# Mutations at a nanobody interface with a MIP18 family-like protein

The target is a MIP18 family-like domain-containing protein from Candidatus Woykebacteria. Its binding site combines a helical face of acidic and hydrophobic side chains with neighbouring strands and a loop.

Target sequence: MTTAVTDTHVQRAISELQAVITERYPTATFDVTAGEDEPTAIHLRTTVDLDDPDEVLDLVIDRVLAFQVEQGIPVHVIPLRTPKRLAQLLKQTSAQQTPAALIGVDVQ

Starting binder, a 116-residue nanobody (VHH): EVQLVESGGGLVQAGGSLGLSCSASGLDISSYLMGWYRQAPGKQREFVARIRLSGKIKYADTVKGRFTISRDNAKNTVYLQMNSLKPEDTAVYYCSSYNPYTGIYWGQGTLVTVSS

All structures and binding outcomes here are computed predictions, and none comes from an assay. Residues are numbered sequentially along each chain, without an antibody numbering scheme. Each round mutates the template, the best binder so far. Target residues are labelled as such, and all others belong to the binder.

## CDR3 and the basic residues of CDR2

Round 1 makes P100V in CDR3, where the proline rests against target L57. The variant's affinity is estimated to be close to that of the template, which is retained. Valine keeps that contact and also reaches target I78, but the added hydrophobic contact brings no evident benefit.

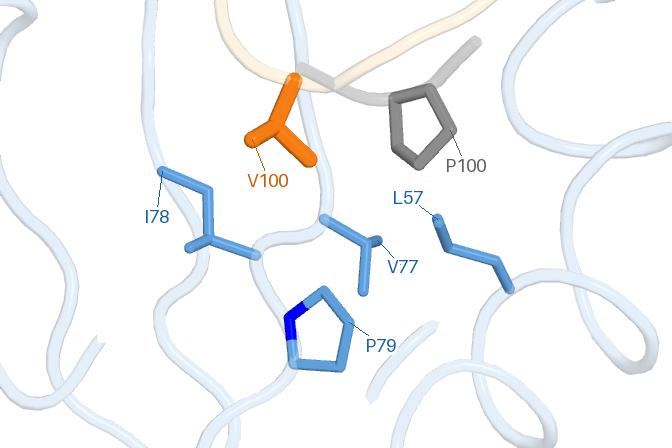
P100V beside target L57 and I78, with the old side chain gray, the new one orange and target residues blue. Each close-up shows one of several predicted models, with close polar atoms joined by dashes; the text goes by what most predictions agree on, which may be fewer bonds.

Round 2 combines R52K, Y98F and I104R. R52 forms a salt bridge with target D62 and hydrogen-bonds to the target D58 backbone, Y98 lies on target I61 and L65, and I104 grazes target L65, Q68 and V69. Predicted binding deteriorates, and the mutations are dropped. The variant cannot be placed reliably, so contacts offer no explanation.

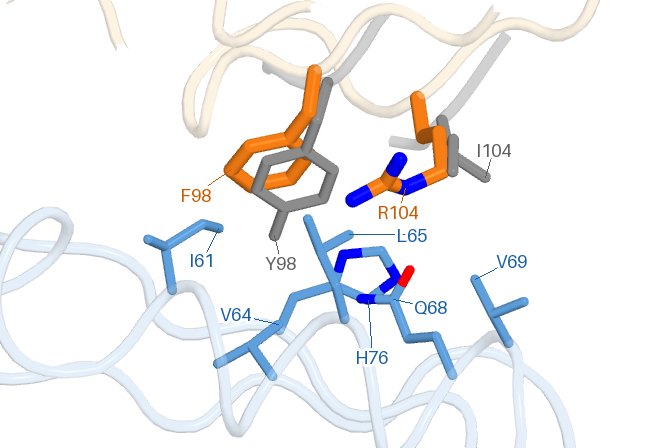
Y98F and I104R laid onto the template pose, near target I61, L65, Q68 and V69.

Round 3 tests Y101T, replacing a ring that leans on target I78. Modelled binding comes out about equal to that of the template, which stays in place. Threonine makes no lasting target contact, suggesting that the ring contributes little.

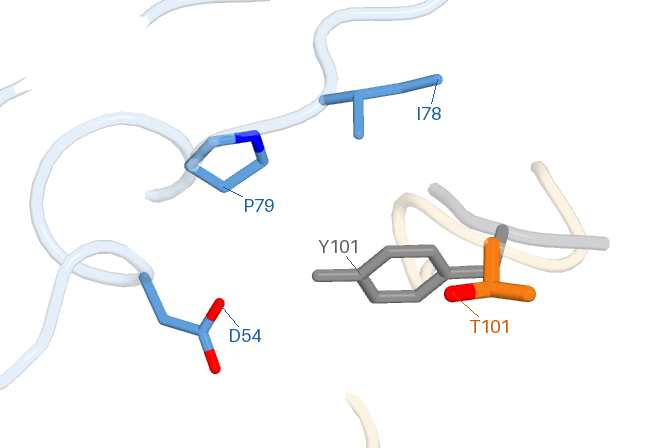
Y101T with target D54, I78 and P79.

Round 4 introduces R50Y, Y98T and I104R. R50 pairs with target D62 and, like Y98, contacts target L65, which I104 only brushes. This sequence is predicted to bind more loosely and is set aside. Its pose is uncertain, though losing both a charge pair and an aromatic surface is a plausible cost.

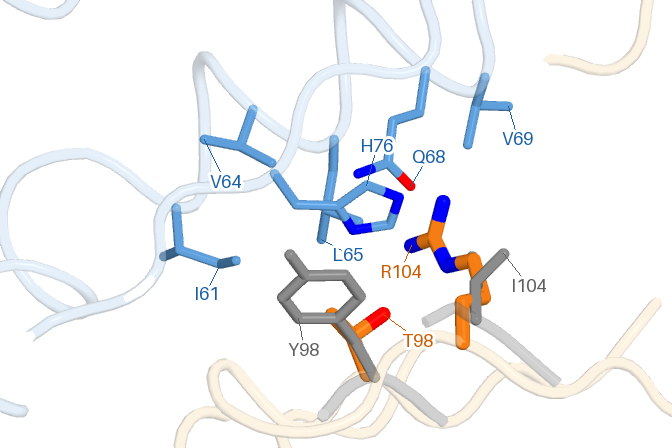
Y98T and I104R laid onto the template pose, near target I61, L65 and V69.

Round 5 pairs R50K with Y98M, changing the arginine at target D62 and the ring over target I61 and L65. Affinity is estimated to be lower than that of the template, and neither mutation is kept. No dependable pose emerges. Preserving charge and hydrophobicity appears insufficient, so side-chain shape may matter at one or both positions.

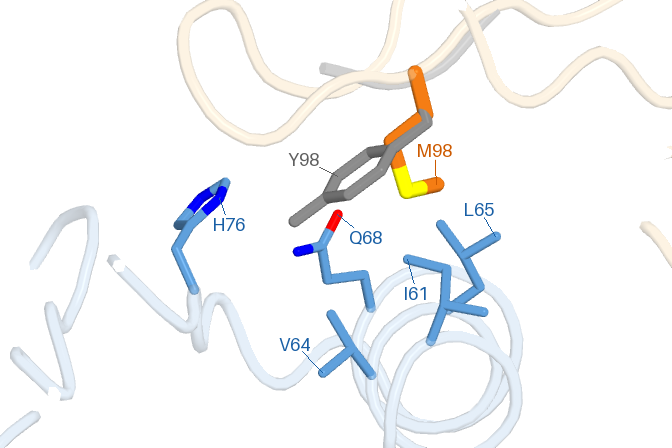
Y98M laid onto the template pose, near target I61, L65 and H76.

Round 6 applies R50I, Y98I and Y101G, at residues whose partners include target D62, I61 and I78, respectively. Computed binding deteriorates, leaving the template unchanged. The binder's placement is unresolved. Isoleucine can supply neither a salt bridge nor a flat ring, which may contribute.

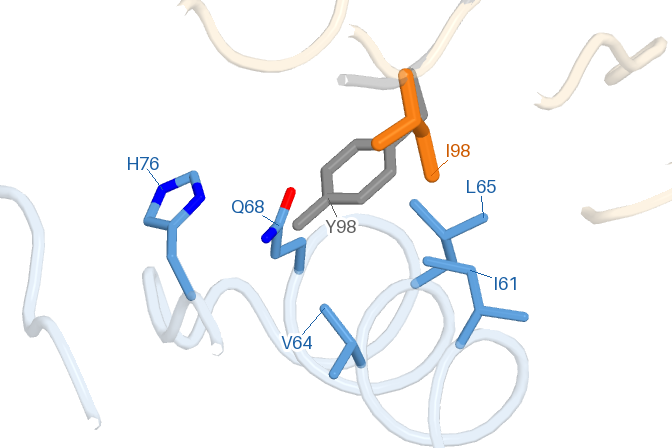
Y98I laid onto the template pose, near target I61, L65 and Q68.

Round 7 makes R50G, Y98R and I104V, all at residues bordering target L65, with R50 also bridging to target D62. Predicted binding comes out weaker than for the template, and the set is discarded. Without a reliable pose the cause is open, but every variant that replaces both R50 and Y98 has fared worse.

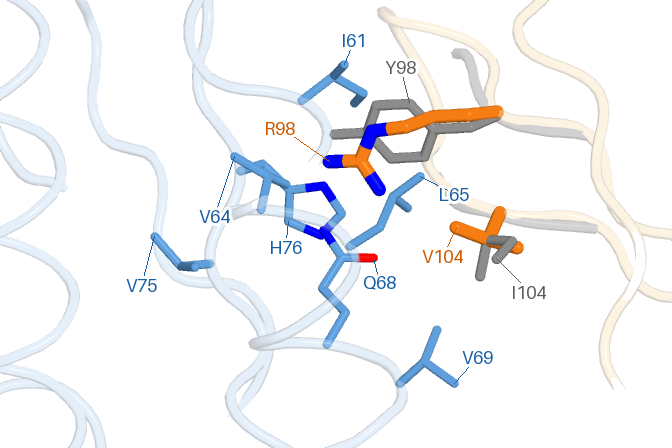
Y98R and I104V laid onto the template pose, near target I61, L65, V69 and H76.

Round 8 combines K58R and I104E. K58 forms a salt bridge with target D62, while I104 skims target L65, Q68 and V69. The sequence is expected to bind more loosely and is not retained. Its pose is uncertain, although glutamate plausibly suits neither the nearby hydrophobic residues nor this acidic target.

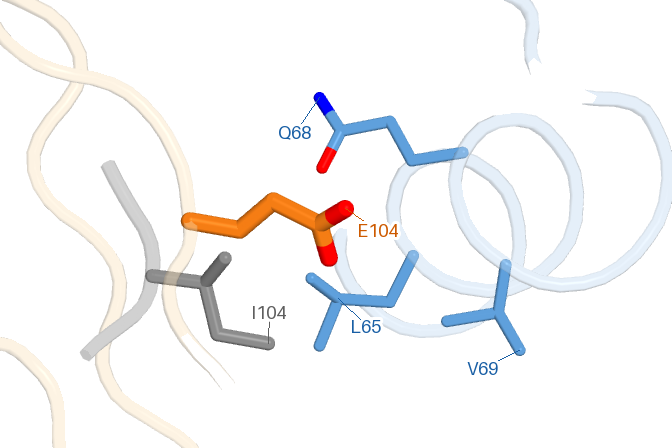
I104E with target L65, Q68 and V69.

Round 9 introduces Y101G and G103N. Y101 sits against target I78, and G103 lightly touches target H76. Affinity is estimated to be higher than that of the template, and both mutations are carried forward. The G101 backbone hydrogen-bonds to target H76, against which Y98 now also rests and forms a hydrogen bond. N103 just reaches target E38. Removing the ring may let CDR3 settle against the strand, though neither mutation is tested alone.

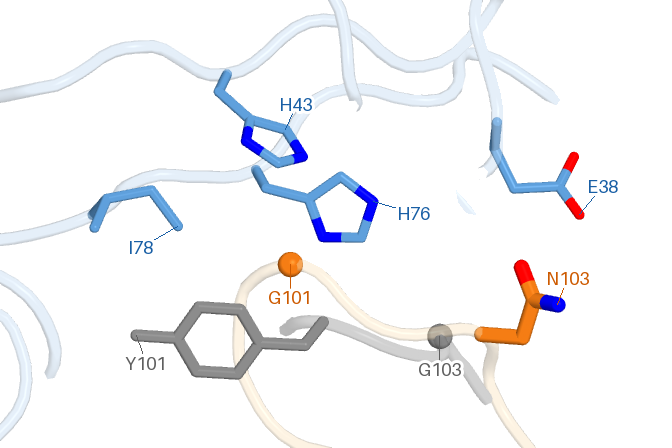
Y101G and G103N near target E38, H76 and I78, with the old binder laid onto the new pose.

## The CDR loops around target L57, D58 and I61

Round 10 makes L33W, G101S and T102I. In this template L33 only grazes target I61, the G101 backbone bonds to target H76, and T102 brushes the same histidine. Predicted binding deteriorates, so the template stands. Tryptophan covers target D54, L57 and I61, but S101 and I102 make no stable contact, and Y98 no longer rests on target H76. The losses at the strand may outweigh the gain on the helix.

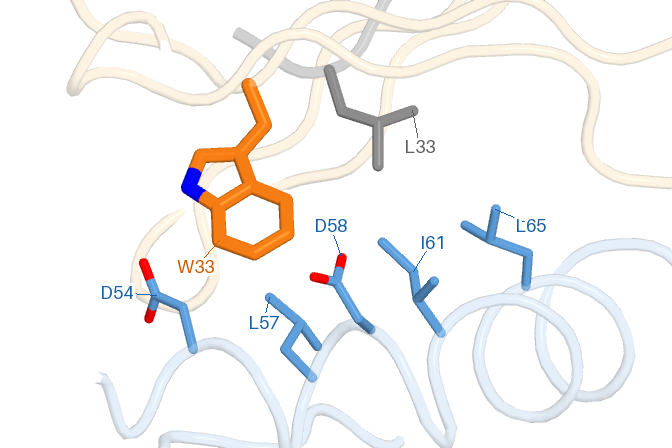
L33W with target D54, L57, D58 and I61.

Round 11 pairs L33S with R52E. L33 lies at the edge of target I61, and R52 now forms its salt bridge with target D58. Modelled binding comes out weaker than for the template, and the pair is dropped. No trustworthy pose results, but repulsion between glutamate and the target's aspartates is a reasonable inference.

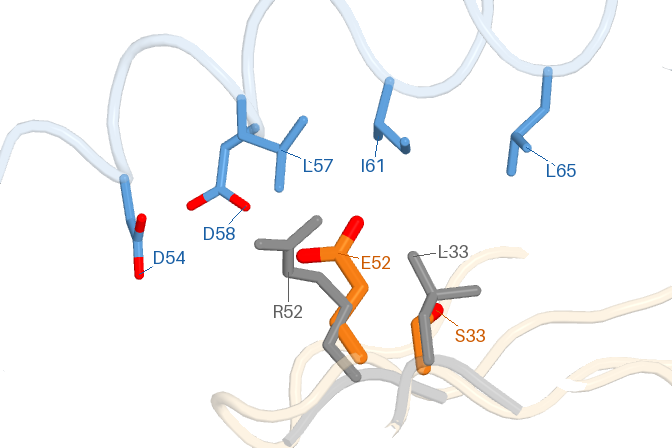
R52E and L33S laid onto the template pose, near target D54, D58 and I61.

Round 12 combines L33A, R50L and P100K, altering a marginal contact with target I61, a salt bridge to target D62 and packing against target L57. The sequence is predicted to bind far more loosely and is rejected. Its placement is undetermined. Removing the charge pair and putting lysine beside a hydrophobic patch could both contribute.

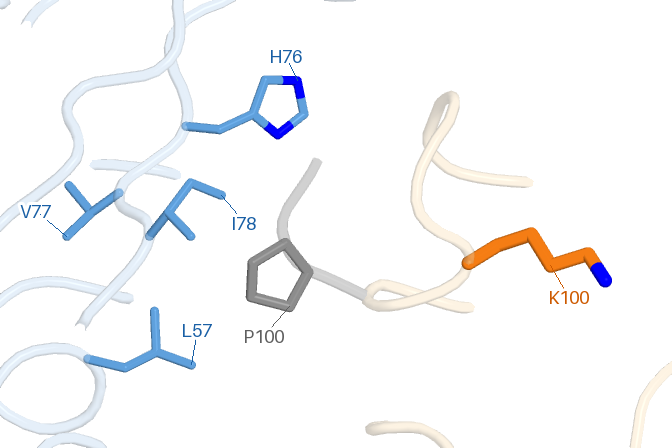
P100K laid onto the template pose, near target L57, V77 and I78.

Round 13 tests R52D and P100D, at residues that contact target D58 and L57, respectively. Affinity is estimated to be far lower than that of the template, which is kept. Again there is no reliable pose, though adding carboxylates opposite an acidic surface is likely to be unfavorable.

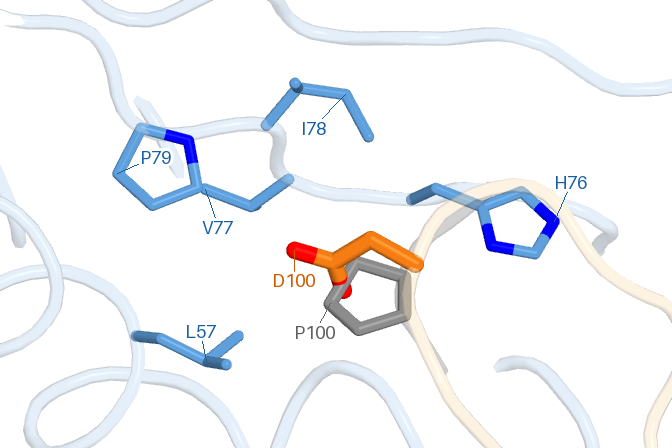
P100D laid onto the template pose, near target L57, H76 and I78.

Round 14 makes L33Y and K58Y, replacing the leucine that grazes target I61 and the lysine paired with target D62. Predicted binding improves, and this variant becomes the template. Y33 lies on target L57 and I61 and hydrogen-bonds to both the side chain and backbone of target D58. Y58 rests against target D62, and the R52 salt bridge moves there from target D58. Tyrosine's ring and hydroxyl seem to suit this mixed surface, although the share due to each mutation is unknown.

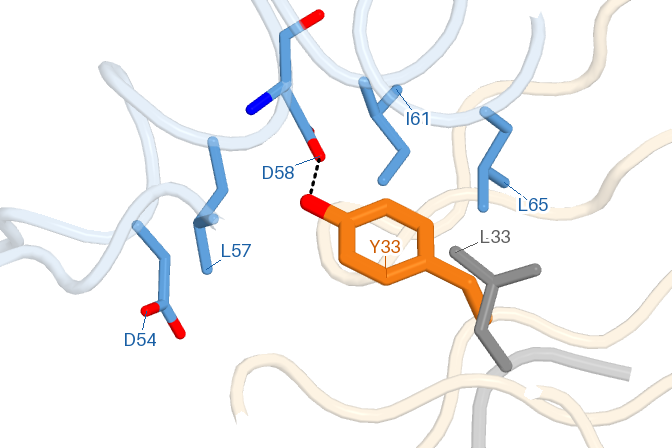
L33Y with target L57, D58 and I61.

Round 15 tests Y33H alone, exchanging the tyrosine that engages target L57, D58 and I61. Computed binding comes out far weaker than for the template, so Y33 stays. Histidine instead bonds to target D54, and the pose shifts, separating R50 from target D62 and Y37 from target V69. The shorter, more polar ring probably cannot reproduce the contacts by which tyrosine positions the binder.

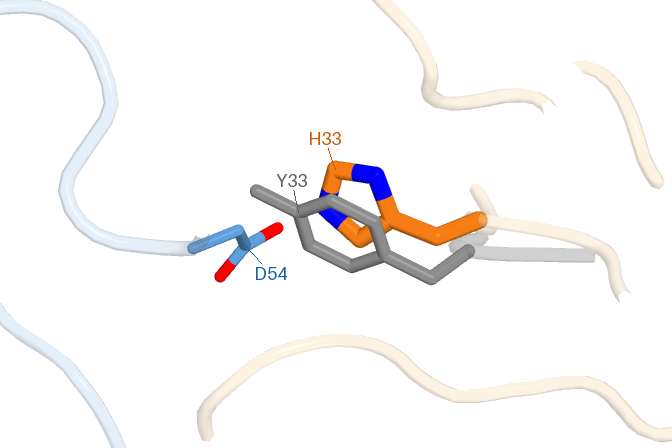
Y33H beside target D54, with the old binder laid onto the new pose.

Round 16 introduces R52S, removing an arginine that lies across target D58 and I61 and pairs with target D62. The sequence is predicted to bind more tightly and becomes the template. Serine scarcely reaches target D58, but K56 now contacts that aspartate and Y58 hydrogen-bonds to its backbone. A small, neutral residue may give these neighbours room, more than repaying the lost salt bridge.

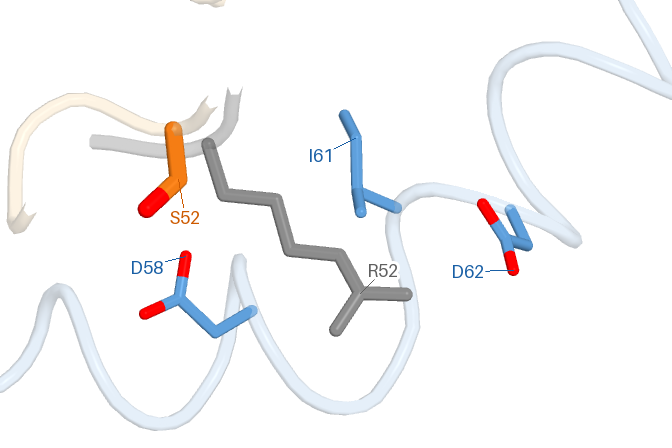
R52S with target D58, I61 and D62.

## The edges of CDR2 and CDR3

Round 17 combines L53I and I104P. L53 brushes target D54, and I104 now sits against target L65. Affinity is estimated to be far lower than that of the template, and both mutations are discarded. The new residues keep those contacts, yet Y33 loses its bond to the target D58 backbone and Y37 leaves target V69. Proline may distort the base of CDR3, although an effect of L53I cannot be excluded.

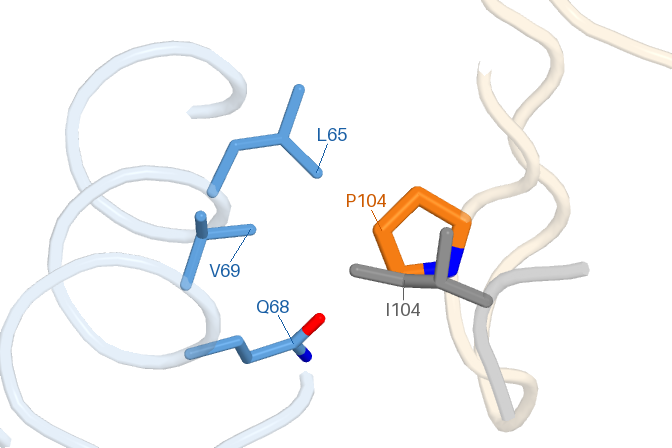
I104P with target L65, Q68 and V69.

Round 18 makes I57T, N99K and T102R. I57 and N99 have no persistent target contact, and T102 only skims target H76. Modelled binding improves, and all three mutations are carried forward. T57 and K99 likewise lack stable contacts, and R102 remains marginal, so contacts do not explain the gain. Added positive charge might attract the acidic target from a distance.

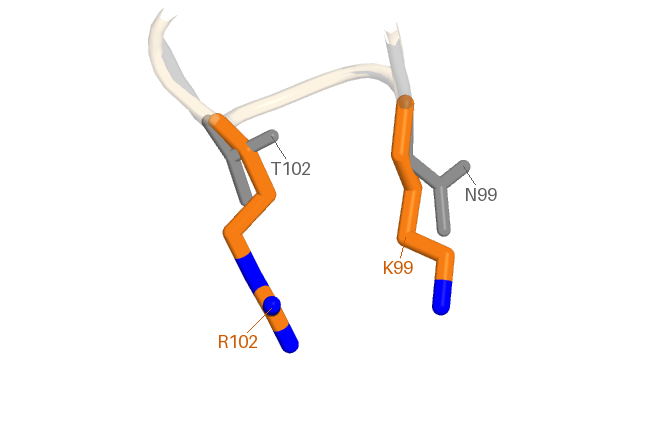
T102R and N99K, with no target residue close enough to be drawn.

Round 19 applies K56R, Y58D and G101N. K56 contacts target D58, Y58 bonds to that residue's backbone and lies on target I61, and the G101 backbone bonds to target H76. Predicted binding comes out far weaker than for the template, which is retained. N101 keeps the backbone bond and adds contact with target H43, but R56 hardly reaches target D58, and the binder's new aspartate sits near target D62. Charge repulsion and loss of the tyrosine are likely contributors.

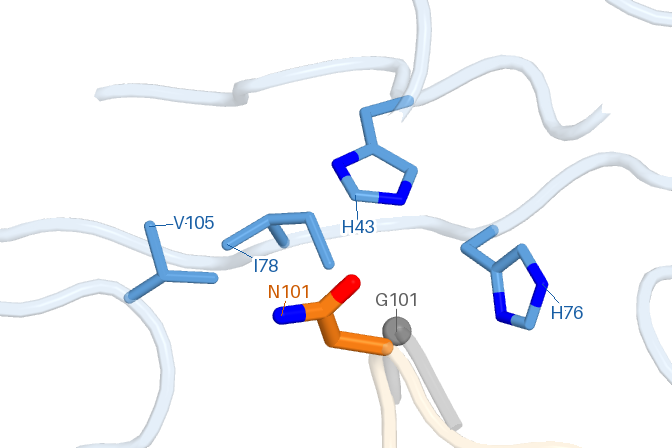
G101N with target H43, H76 and I78.

## The interface as a whole

The best design is the round 18 variant, predicted to bind far better than the starting nanobody. It carries L33Y, R52S, I57T, K58Y, N99K, Y101G, T102R and G103N, and its interface is modelled with confidence.

Final sequence: EVQLVESGGGLVQAGGSLGLSCSASGLDISSYYMGWYRQAPGKQREFVARISLSGKTYYADTVKGRFTISRDNAKNTVYLQMNSLKPEDTAVYYCSSYKPGRNIYWGQGTLVTVSS

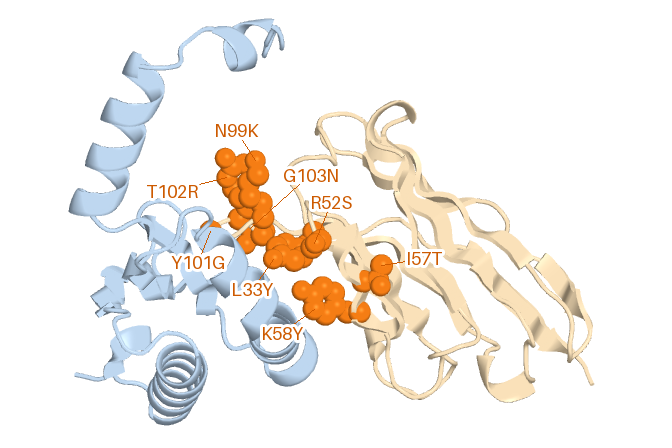
The final complex, with the target pale blue, the binder pale orange and side chains that differ from the start as orange spheres.

The predictions favor tyrosines at binder positions 33, 58 and 98. Their rings gather around target I61, while Y33 and Y58 hydrogen-bond to target D58 and Y98 to target Q68 and H76. The evidence is most direct for Y33. Arginine at 50 supplies the salt bridge to target D62, whereas a small, neutral serine is preferred at 52 once Y33 and Y58 are present.

Around this core, the favored design keeps hydrophobic contacts from P100 to target L57, from I104 to target L65, and from framework Y37 and W106 to target V69. K56 lies against target D58, glycine at 101 offers its backbone to target H76, and N103 bonds to target E38. Positive charge is accommodated at 99 and 102.

The predictions argue against histidine at 33. With less certainty, because the mutations come in groups, they also disfavor acidic residues at 52, 58, 100 and 104, lysine at 100, arginine or proline at 104, and replacement of R50 or Y98.